# Antibody Fv mutants against muconolactone Delta-isomerase

Target, muconolactone Delta-isomerase from Ornithinimicrobium (possibly a single domain): MLYMVRMQVNLPPDLDPDLRERLVAAEKEYSQGLQREGKIAGIWRVSGQFANYCLFDVADHEELHACVSGLPMFGWISTQVEALSRHPNAIG

Starting Fv: VH: EVTLKESGPALVKPTQTLTLTCTFSGFPLNALVEAIGWIRQPPGKALEWLANIFSDDKKHYNPSLKNRLTISKDTSKNQVVLTMTNMDPVDTATYYCARIFFYYVDVWGQGTMVTVSS VL: DIQMTQSPSSLSASVGDRVTITCLASEDIHRFLAWYQQKPGKAPKLLIYAAAQLQSGVPSRFSGSGSGTDYTLTISSLQPEDFATYYCQQYGKSSTTFGGGTKVEIK

Predicted structure:
Amino acid sequence: MLYMVRMQVNLPPDLDPDLRERLVAAEKEYSQGLQREGKIAGIWRVSGQFANYCLFDVADHEELHACVSGLPMFGWISTQVEALSRHPNAIG
Amino acid sequence: EVTLKESGPALVKPTQTLTLTCTFSGFPLNALVEAIGWIRQPPGKALEWLANIFSDDKKHYNPSLKNRLTISKDTSKNQVVLTMTNMDPVDTATYYCARIFFYYVDVWGQGTMVTVSS
Amino acid sequence: DIQMTQSPSSLSASVGDRVTITCLASEDIHRFLAWYQQKPGKAPKLLIYAAAQLQSGVPSRFSGSGSGTDYTLTISSLQPEDFATYYCQQYGKSSTTFGGGTKVEIK
């Protein structure tokens, strides 16, 4: 099942710089892991914002929640989720 | 299986330098979020964090002790070394090696008791 | 440094009781808080990370809550094996600190 998730990141402005660096590194490793597993099919920067669109390809909304709630930055991410169906005009 | 084993002297004299070695296995210490840390506990007292060393060699020290502490690693030997100078009887404690994930401890070593007395 | 004030320092409770332990941070730690259990003569064991995330293998009677500076560990129904000392740890800064500990005694 496909889910488009918009993620807005709002990290605390007073976050310890060393902690922030490791948090960013942890987030990168986690999201790249999901991409290698095929659970994230695409990820794009919302241009000009600390936000992304992330296309999940997972079994259901329970797996979607497990993937999103496991993000190291989850406590500072606002999400909007749209479930997607196949489009009859898709070439694949 | 992740394991951590502390080694070093059980007894040091005041003013001497303590050297502790942590030998770890079951993980390669190569993720940016992984570190090895040292925590001590005086008998009957609370835990006190000493130092961390991350996979990329970034180091953090307890500010109250940073003049006395040095942490280093040799990943080819799966070892982390803590050195603490100018030991005093108040430094008598159990010293734990620990695997740090992010900045919290997910696996503790069994600990080694270090007594500082003349 | 962020100071952690843990309370109570000790408590006595009966099997089946609901037990709460509190940690107060001297500044906002953004839910970067862990809880550990330590039994006599043993190394500590991780219970909870990120204020409320239960570590794998930890019984569901343990739960964590809180935000900002105020954090709580709850044991919903105390068991005999829960006799231990409990510590919080803030990791809202790279210079992490532990609470003073709470000794839980079973009546």

Binder residues carry the prefix HC (heavy chain) or LC (light chain), and residues without a prefix belong to the target. Numbering runs sequentially along each chain and follows no antibody scheme.

The site centred on a target helix bearing Asp18, Leu19, Arg22, Leu23, Ala25 and Ala26, with Pro12 and Trp76 in nearby loops. In the starting design, all three heavy-chain CDRs met Arg22, while CDR-L1 lay against Pro12, Leu19, Leu23 and Trp76.

All structures and outcomes were computed, not measured, with each mutation's effect inferred from how a predictive model rated the interface. Each mutant was made from and compared with the working design, the best sequence up to that point.

## 1. LC p.Gly92Tyr

LC p.Gly92Tyr, in CDR-L3, gave a far better predicted binder. The glycine had only grazed Asp16 and Leu19, whereas the tyrosine lay against Pro12 and Leu15 and hydrogen-bonded to Asp14. Covering this nonpolar stretch of loop with a ring probably explained the gain. Other contacts shifted too: HC Tyr103 gained a hydrogen bond to Asp16, and HC Lys58 lost its salt bridge to Asp18. The mutant became the working design.

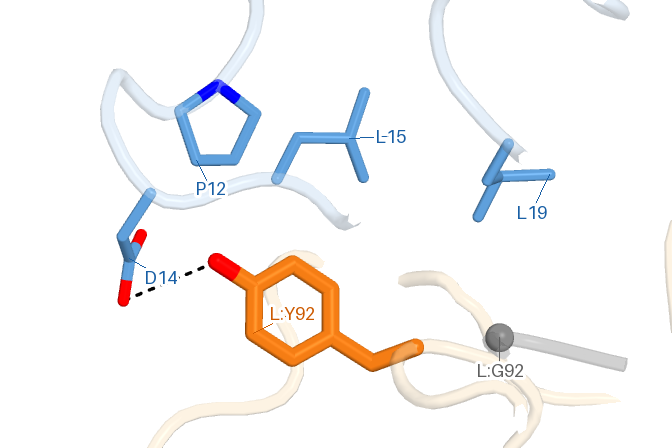
LC p.Gly92Tyr beside Pro12, Asp14, Leu15 and Leu19, with the old residue in gray, the new side chain in orange and target residues in blue. These views use one predicted model apiece and draw its polar contacts as dashes; the text follows the consensus of the predictions, so the two can differ.

## 2. HC p.His60Phe

With HC p.His60Phe in CDR-H2, predicted binding was essentially unchanged. Phenylalanine rested on Asp18, which histidine had hardly reached, but HC Tyr103 lost its hold on Asp16. A nonpolar ring presumably had little to offer a carboxylate. The histidine was retained.

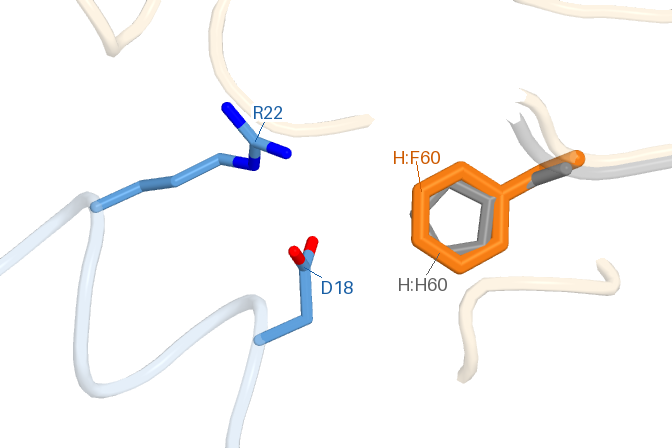
HC p.His60Phe with Asp18 and Arg22 of the target.

## 3. HC p.Phe54Arg

A far poorer predicted binder resulted from HC p.Phe54Arg. The CDR-H2 phenylalanine had lain against Arg22, an arrangement that suits an aromatic ring and a cation. Arginine formed salt bridges with Asp18 and Glu21, and HC Lys58 regained its bridge to Asp18. However, the new positive charge sat close to Arg22, whose salt bridge with HC Asp56 disappeared. Disturbing Arg22 apparently cost more than the new ion pairs returned, and the mutation was dropped.

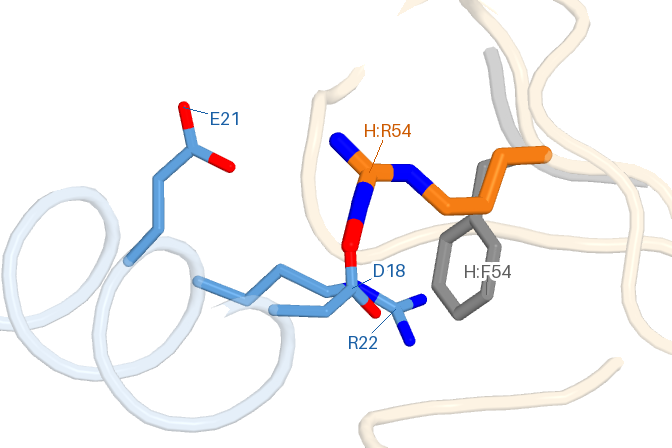
HC p.Phe54Arg among Asp18, Glu21 and Arg22.

## 4. HC p.Ala31Lys + p.Phe102Leu

The double mutant HC p.Ala31Lys + p.Phe102Leu was a better predicted binder. In CDR-H1, alanine had made no lasting contact, while lysine reached Glu29 and formed a salt bridge. In CDR-H3, leucine kept the phenylalanine's contacts with Leu19, Arg22 and Leu23 but gave up Ala26. Either the added charge pair or a better aliphatic fit against the helix could have helped, and neither mutation was tested alone. Both were carried forward.

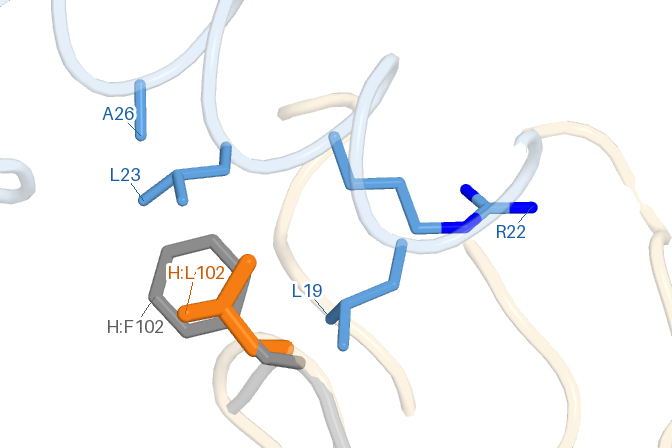
HC p.Phe102Leu facing Leu19, Arg22, Leu23 and Ala26.

## 5. LC p.Phe32Met

LC p.Phe32Met made the Fv a much poorer predicted binder. The CDR-L1 phenylalanine had spanned a hydrophobic patch of Pro12, Leu15, Leu19, Leu23 and Trp76, of which methionine reached only Leu19 and Trp76. The backbone hydrogen bond between LC His30 and Trp76 was also lost, as were the contacts of LC Ala50 with Trp76 and LC Gln53 with Phe74. A flexible chain, although nonpolar, seemed unable to replace the broad, rigid ring. The phenylalanine stayed.

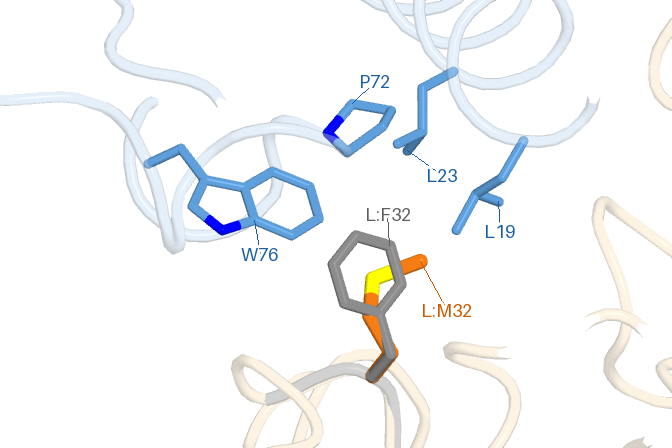
LC p.Phe32Met near Leu19, Leu23, Pro72 and Trp76, with the old binder superimposed on the new pose.

## 6. HC p.Val33Ala

Shortening a CDR-H1 side chain with HC p.Val33Ala produced a better predicted binder. Valine had touched Ala26. Alanine met Arg22 instead, and HC Phe101 took up the contact with Ala26. The smaller residue may have let the heavy-chain loops settle more comfortably on the helix. This mutation joined the working design.

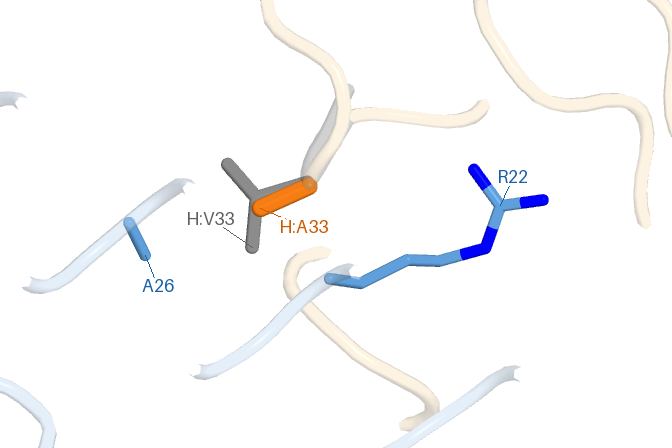
HC p.Val33Ala alongside Arg22 and Ala26.

## 7. HC p.Leu32Gln

HC p.Leu32Gln was neither a better nor a poorer predicted binder. Glutamine at this CDR-H1 position lost the leucine's contact with Glu21 but kept Ala25 and the backbone hydrogen bond to Arg22. This suggested that the main chain mattered more here than a hydrophobic side chain. The mutation was not adopted.

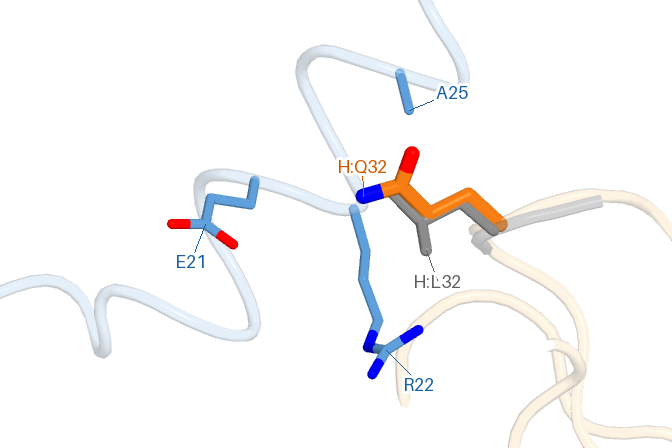
HC p.Leu32Gln next to Glu21, Arg22 and Ala25.

## 8. LC p.Gln53Leu

The CDR-L2 mutation LC p.Gln53Leu gave a comparable predicted binder. Both side chains leaned on Phe74, and in the mutant LC Phe32 no longer reached Leu23. Leucine is a natural partner for an aromatic ring, but it brought no evident advantage, so glutamine remained.

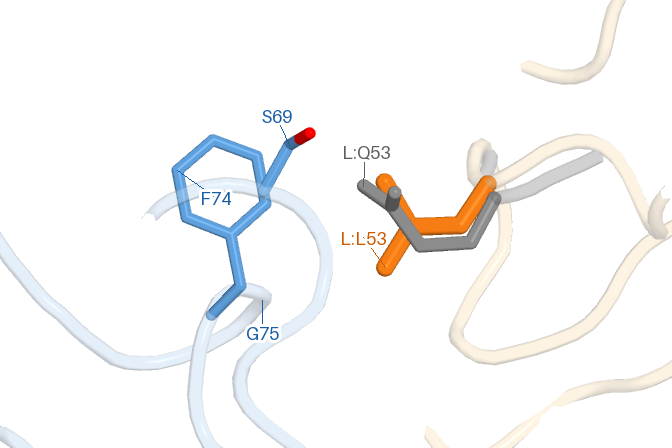
LC p.Gln53Leu by Ser69, Phe74 and Gly75.

## 9. HC p.Leu32Lys + p.His60Phe

Predicted binding held level with HC p.Leu32Lys + p.His60Phe. Lysine preserved the leucine's contacts with Glu21 and Ala25 and the backbone hydrogen bond to Arg22, while phenylalanine again rested on Asp18. The lysine's charge lay near Arg22, yet the HC Asp56 salt bridge survived, which may explain the contrast with mutant 3. Neither mutation was kept.

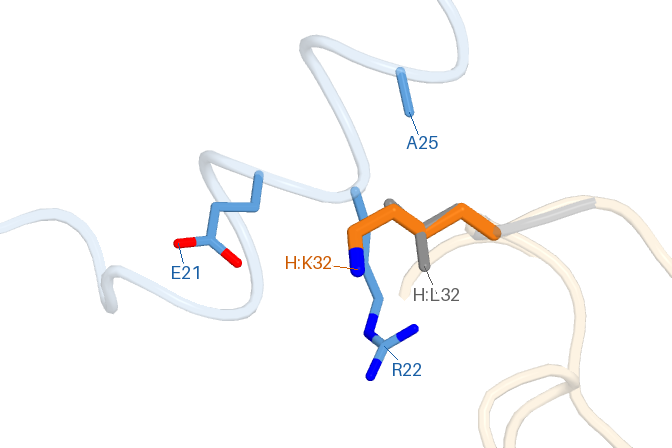
HC p.Leu32Lys with Glu21, Arg22 and Ala25.

## 10. LC p.Tyr92Phe

Removing a hydroxyl through LC p.Tyr92Phe left an equivalent predicted binder. Phenylalanine still covered Pro12 and Leu15, and it touched Asp14 without the hydrogen bond. The benefit in mutant 1 therefore probably came mainly from the ring. The working design kept tyrosine.

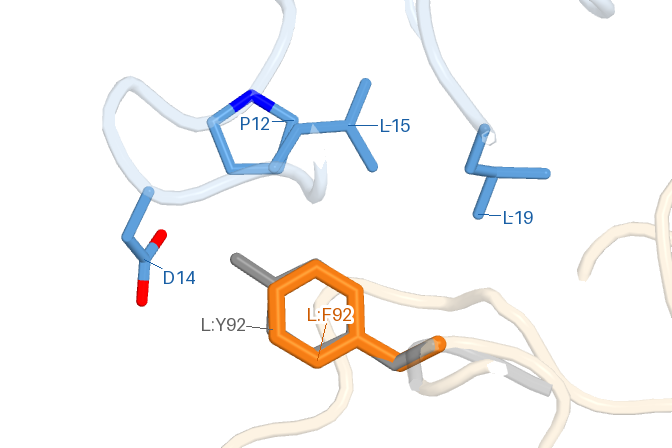
LC p.Tyr92Phe beside Pro12, Asp14, Leu15 and Leu19.

## 11. LC p.Lys93Phe

LC p.Lys93Phe made no appreciable difference to predicted binding. Neither residue at this CDR-L3 position engaged the target consistently, so the added ring apparently had nothing to cover, despite adjoining LC Tyr92. The mutation was set aside.

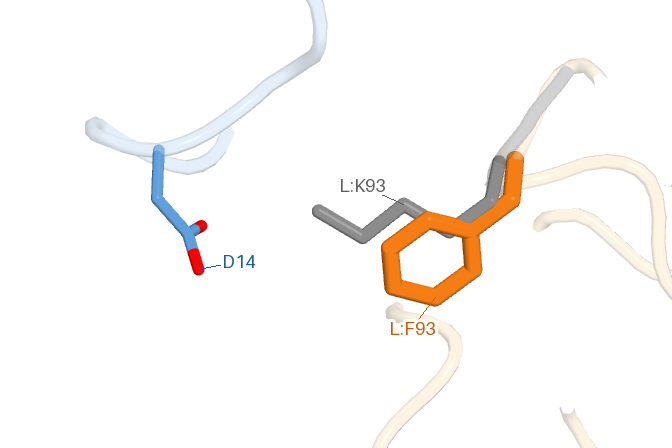
LC p.Lys93Phe and the target's Asp14.

## 12. HC p.Phe54Tyr + LC p.Tyr91Met

Together, HC p.Phe54Tyr + LC p.Tyr91Met gave a poorer predicted binder. The new heavy-chain tyrosine lay on Arg22 as phenylalanine had. In CDR-L3, LC Tyr91 had brushed Leu19 and Trp76, and methionine brushed only Leu19. CDR-H3 contacts also changed: HC Leu102 traded Leu19 for Ala26, HC Phe101 left Ala26, and HC Tyr103 lost a hydrogen bond to Asp18. That rearrangement may have caused the decline, but this pair alone could not show which mutation was responsible. Both were dropped.

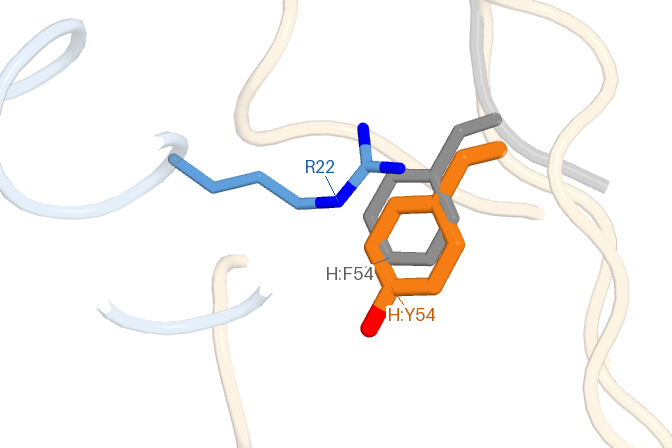
HC p.Phe54Tyr at Arg22.

## 13. HC p.Phe101Lys

The CDR-H3 mutant HC p.Phe101Lys was about as good a predicted binder as the working design. Phenylalanine had touched Ala26, whereas lysine found no stable partner. The Ala26 contact thus looked dispensable, and was unlikely to be the whole reason for the gain in mutant 6. Lysine was not carried forward.

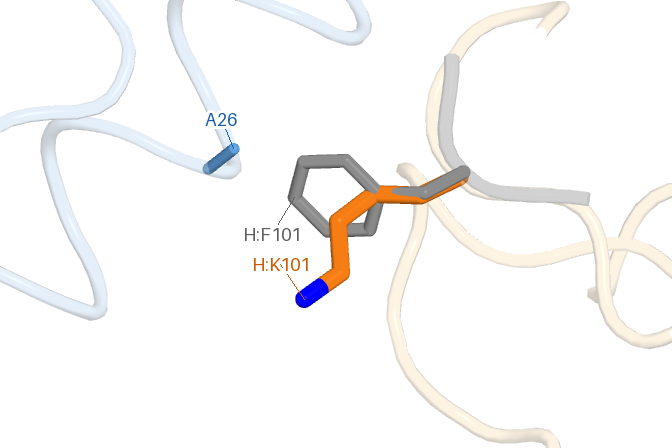
HC p.Phe101Lys shown with Ala26.

## 14. LC p.Phe32Leu + p.Tyr91Phe

LC p.Phe32Leu + p.Tyr91Phe yielded a far poorer predicted binder. Of the hydrophobic patch under LC Phe32, leucine retained only Trp76. LC Phe91 kept the tyrosine's faint contact with Leu19 but not with Trp76, and CDR-L2 lost its contacts with Phe74 and Trp76. The resemblance to mutant 5 pointed to LC position 32, although a contribution from the second mutation could not be excluded. The pair was discarded.

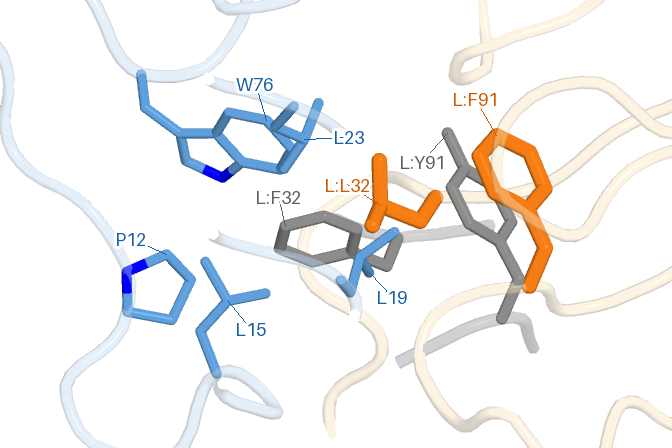
LC p.Phe32Leu + p.Tyr91Phe with Pro12, Leu15, Leu19, Leu23 and Trp76.

## 15. HC p.Phe101Trp

Enlarging the ring with HC p.Phe101Trp gave a similar predicted binder. Tryptophan met Ala26 just as phenylalanine had, and HC Leu32 added a contact with Arg22. Taken with the lysine in mutant 13, this suggested a position tolerant of both bulk and charge. The working design was unchanged.

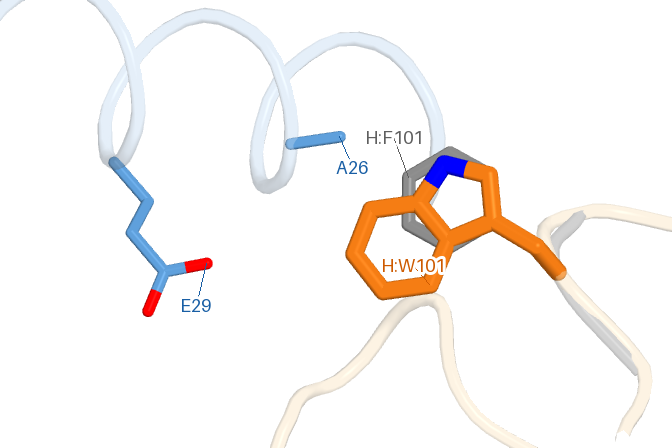
HC p.Phe101Trp near Ala26 and Glu29.

## 16. LC p.Phe32Ile + p.Tyr92Arg

The Fv carrying LC p.Phe32Ile + p.Tyr92Arg was a poorer predicted binder. Isoleucine held Leu19 and Trp76 but missed the rest of the patch. Arginine formed a salt bridge with Asp14 while giving up the tyrosine's contacts with Pro12 and Leu15. Elsewhere, hydrogen bonds appeared from LC His30 to Asp14 and from HC Tyr103 to Asp16, and HC Lys31 lost its bridge to Glu29. The new polar contacts seemingly could not make up for the loss of both rings, and neither mutation was retained.

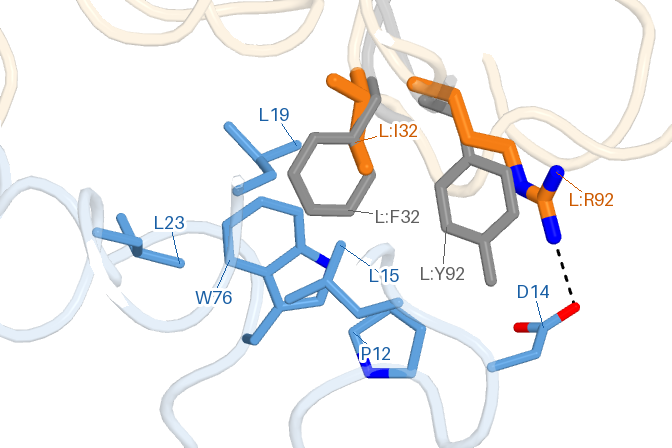
LC p.Phe32Ile + p.Tyr92Arg among Pro12, Asp14, Leu15, Leu19, Leu23 and Trp76.

## 17. LC p.His30Val + p.Phe32Thr

A poorer predicted binder came from the CDR-L1 pair LC p.His30Val + p.Phe32Thr. Valine touched Pro12 and Trp76, but the histidine's backbone hydrogen bond with Trp76 was gone. Threonine reached only Trp76 within the patch, while LC Ala50 lost Trp76 and LC Tyr92 lost Pro12. A small polar residue probably left too much hydrophobic surface uncovered, though the two mutations were not separated. Both were rejected.

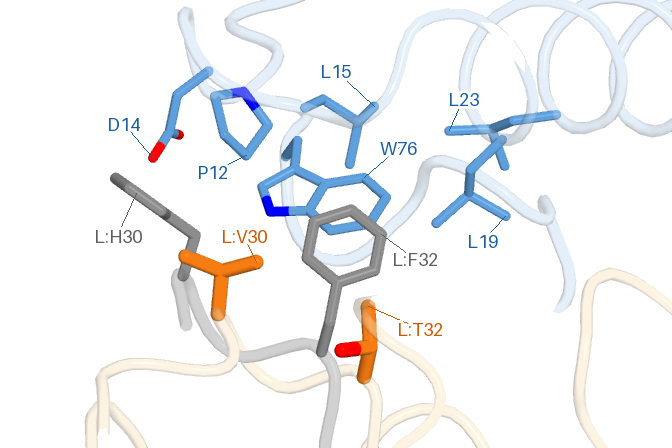
LC p.His30Val + p.Phe32Thr with Pro12, Asp14, Leu15, Leu19, Leu23 and Trp76.

## 18. HC p.Phe54Tyr

On its own, HC p.Phe54Tyr left predicted binding much as it was. The ring stayed against Arg22, and HC Tyr103 gained a hydrogen bond to Asp16. Since the hydroxyl was tolerated, the decline in mutant 12 probably arose from LC p.Tyr91Met, either alone or through the combination. The working design kept phenylalanine.

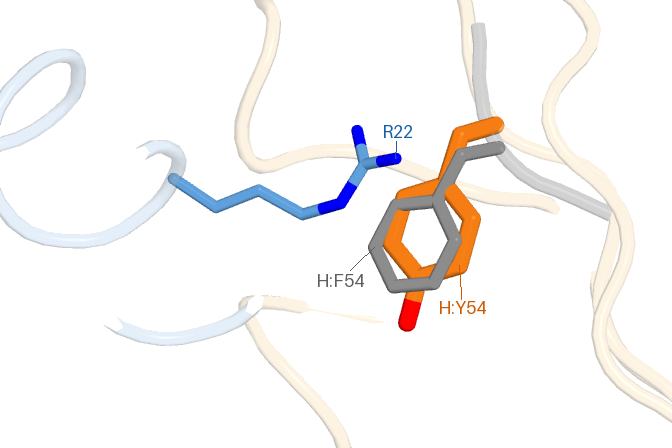
HC p.Phe54Tyr beside the target's Arg22.

## The final design

The best design overall was mutant 6, a far better predicted binder than the starting Fv. It carried HC p.Ala31Lys + p.Val33Ala + p.Phe102Leu and LC p.Gly92Tyr.

Final Fv: VH: EVTLKESGPALVKPTQTLTLTCTFSGFPLNKLAEAIGWIRQPPGKALEWLANIFSDDKKHYNPSLKNRLTISKDTSKNQVVLTMTNMDPVDTATYYCARIFLYYVDVWGQGTMVTVSS VL: DIQMTQSPSSLSASVGDRVTITCLASEDIHRFLAWYQQKPGKAPKLLIYAAAQLQSGVPSRFSGSGSGTDYTLTISSLQPEDFATYYCQQYYKSSTTFGGGTKVEIK

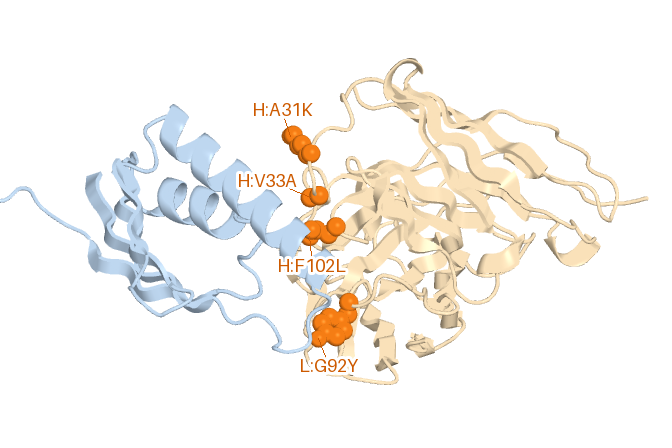
The whole final complex, with the target in pale blue, the binder in pale orange and the side chains that differ from the start as orange spheres.

## What the target wants from a binder

On the light chain, the predictions favored aromatic rings over the hydrophobic surface formed by Pro12, Leu15, Leu19, Leu23 and Trp76. LC Phe32 spanned that surface, and every mutant that replaced it was a poorer predicted binder. At LC position 92, tyrosine and phenylalanine served about equally against Pro12 and Leu15.

On the heavy chain, they favored surrounding Arg22 with phenylalanine or tyrosine at HC position 54, a small alanine at HC position 33, and the salt bridge from HC Asp56, a residue that was never varied. HC Lys31 opposite Glu29 and HC Leu102 on the helix were favored as a pair. HC positions 32, 60 and 101 and LC positions 53 and 93 accepted the substitutions tried without benefit.

The predictions argued against non-aromatic residues at LC position 32, arginine at HC position 54 and, less directly, methionine at LC position 91. New salt bridges were a poor trade wherever they came at the cost of a well-placed ring.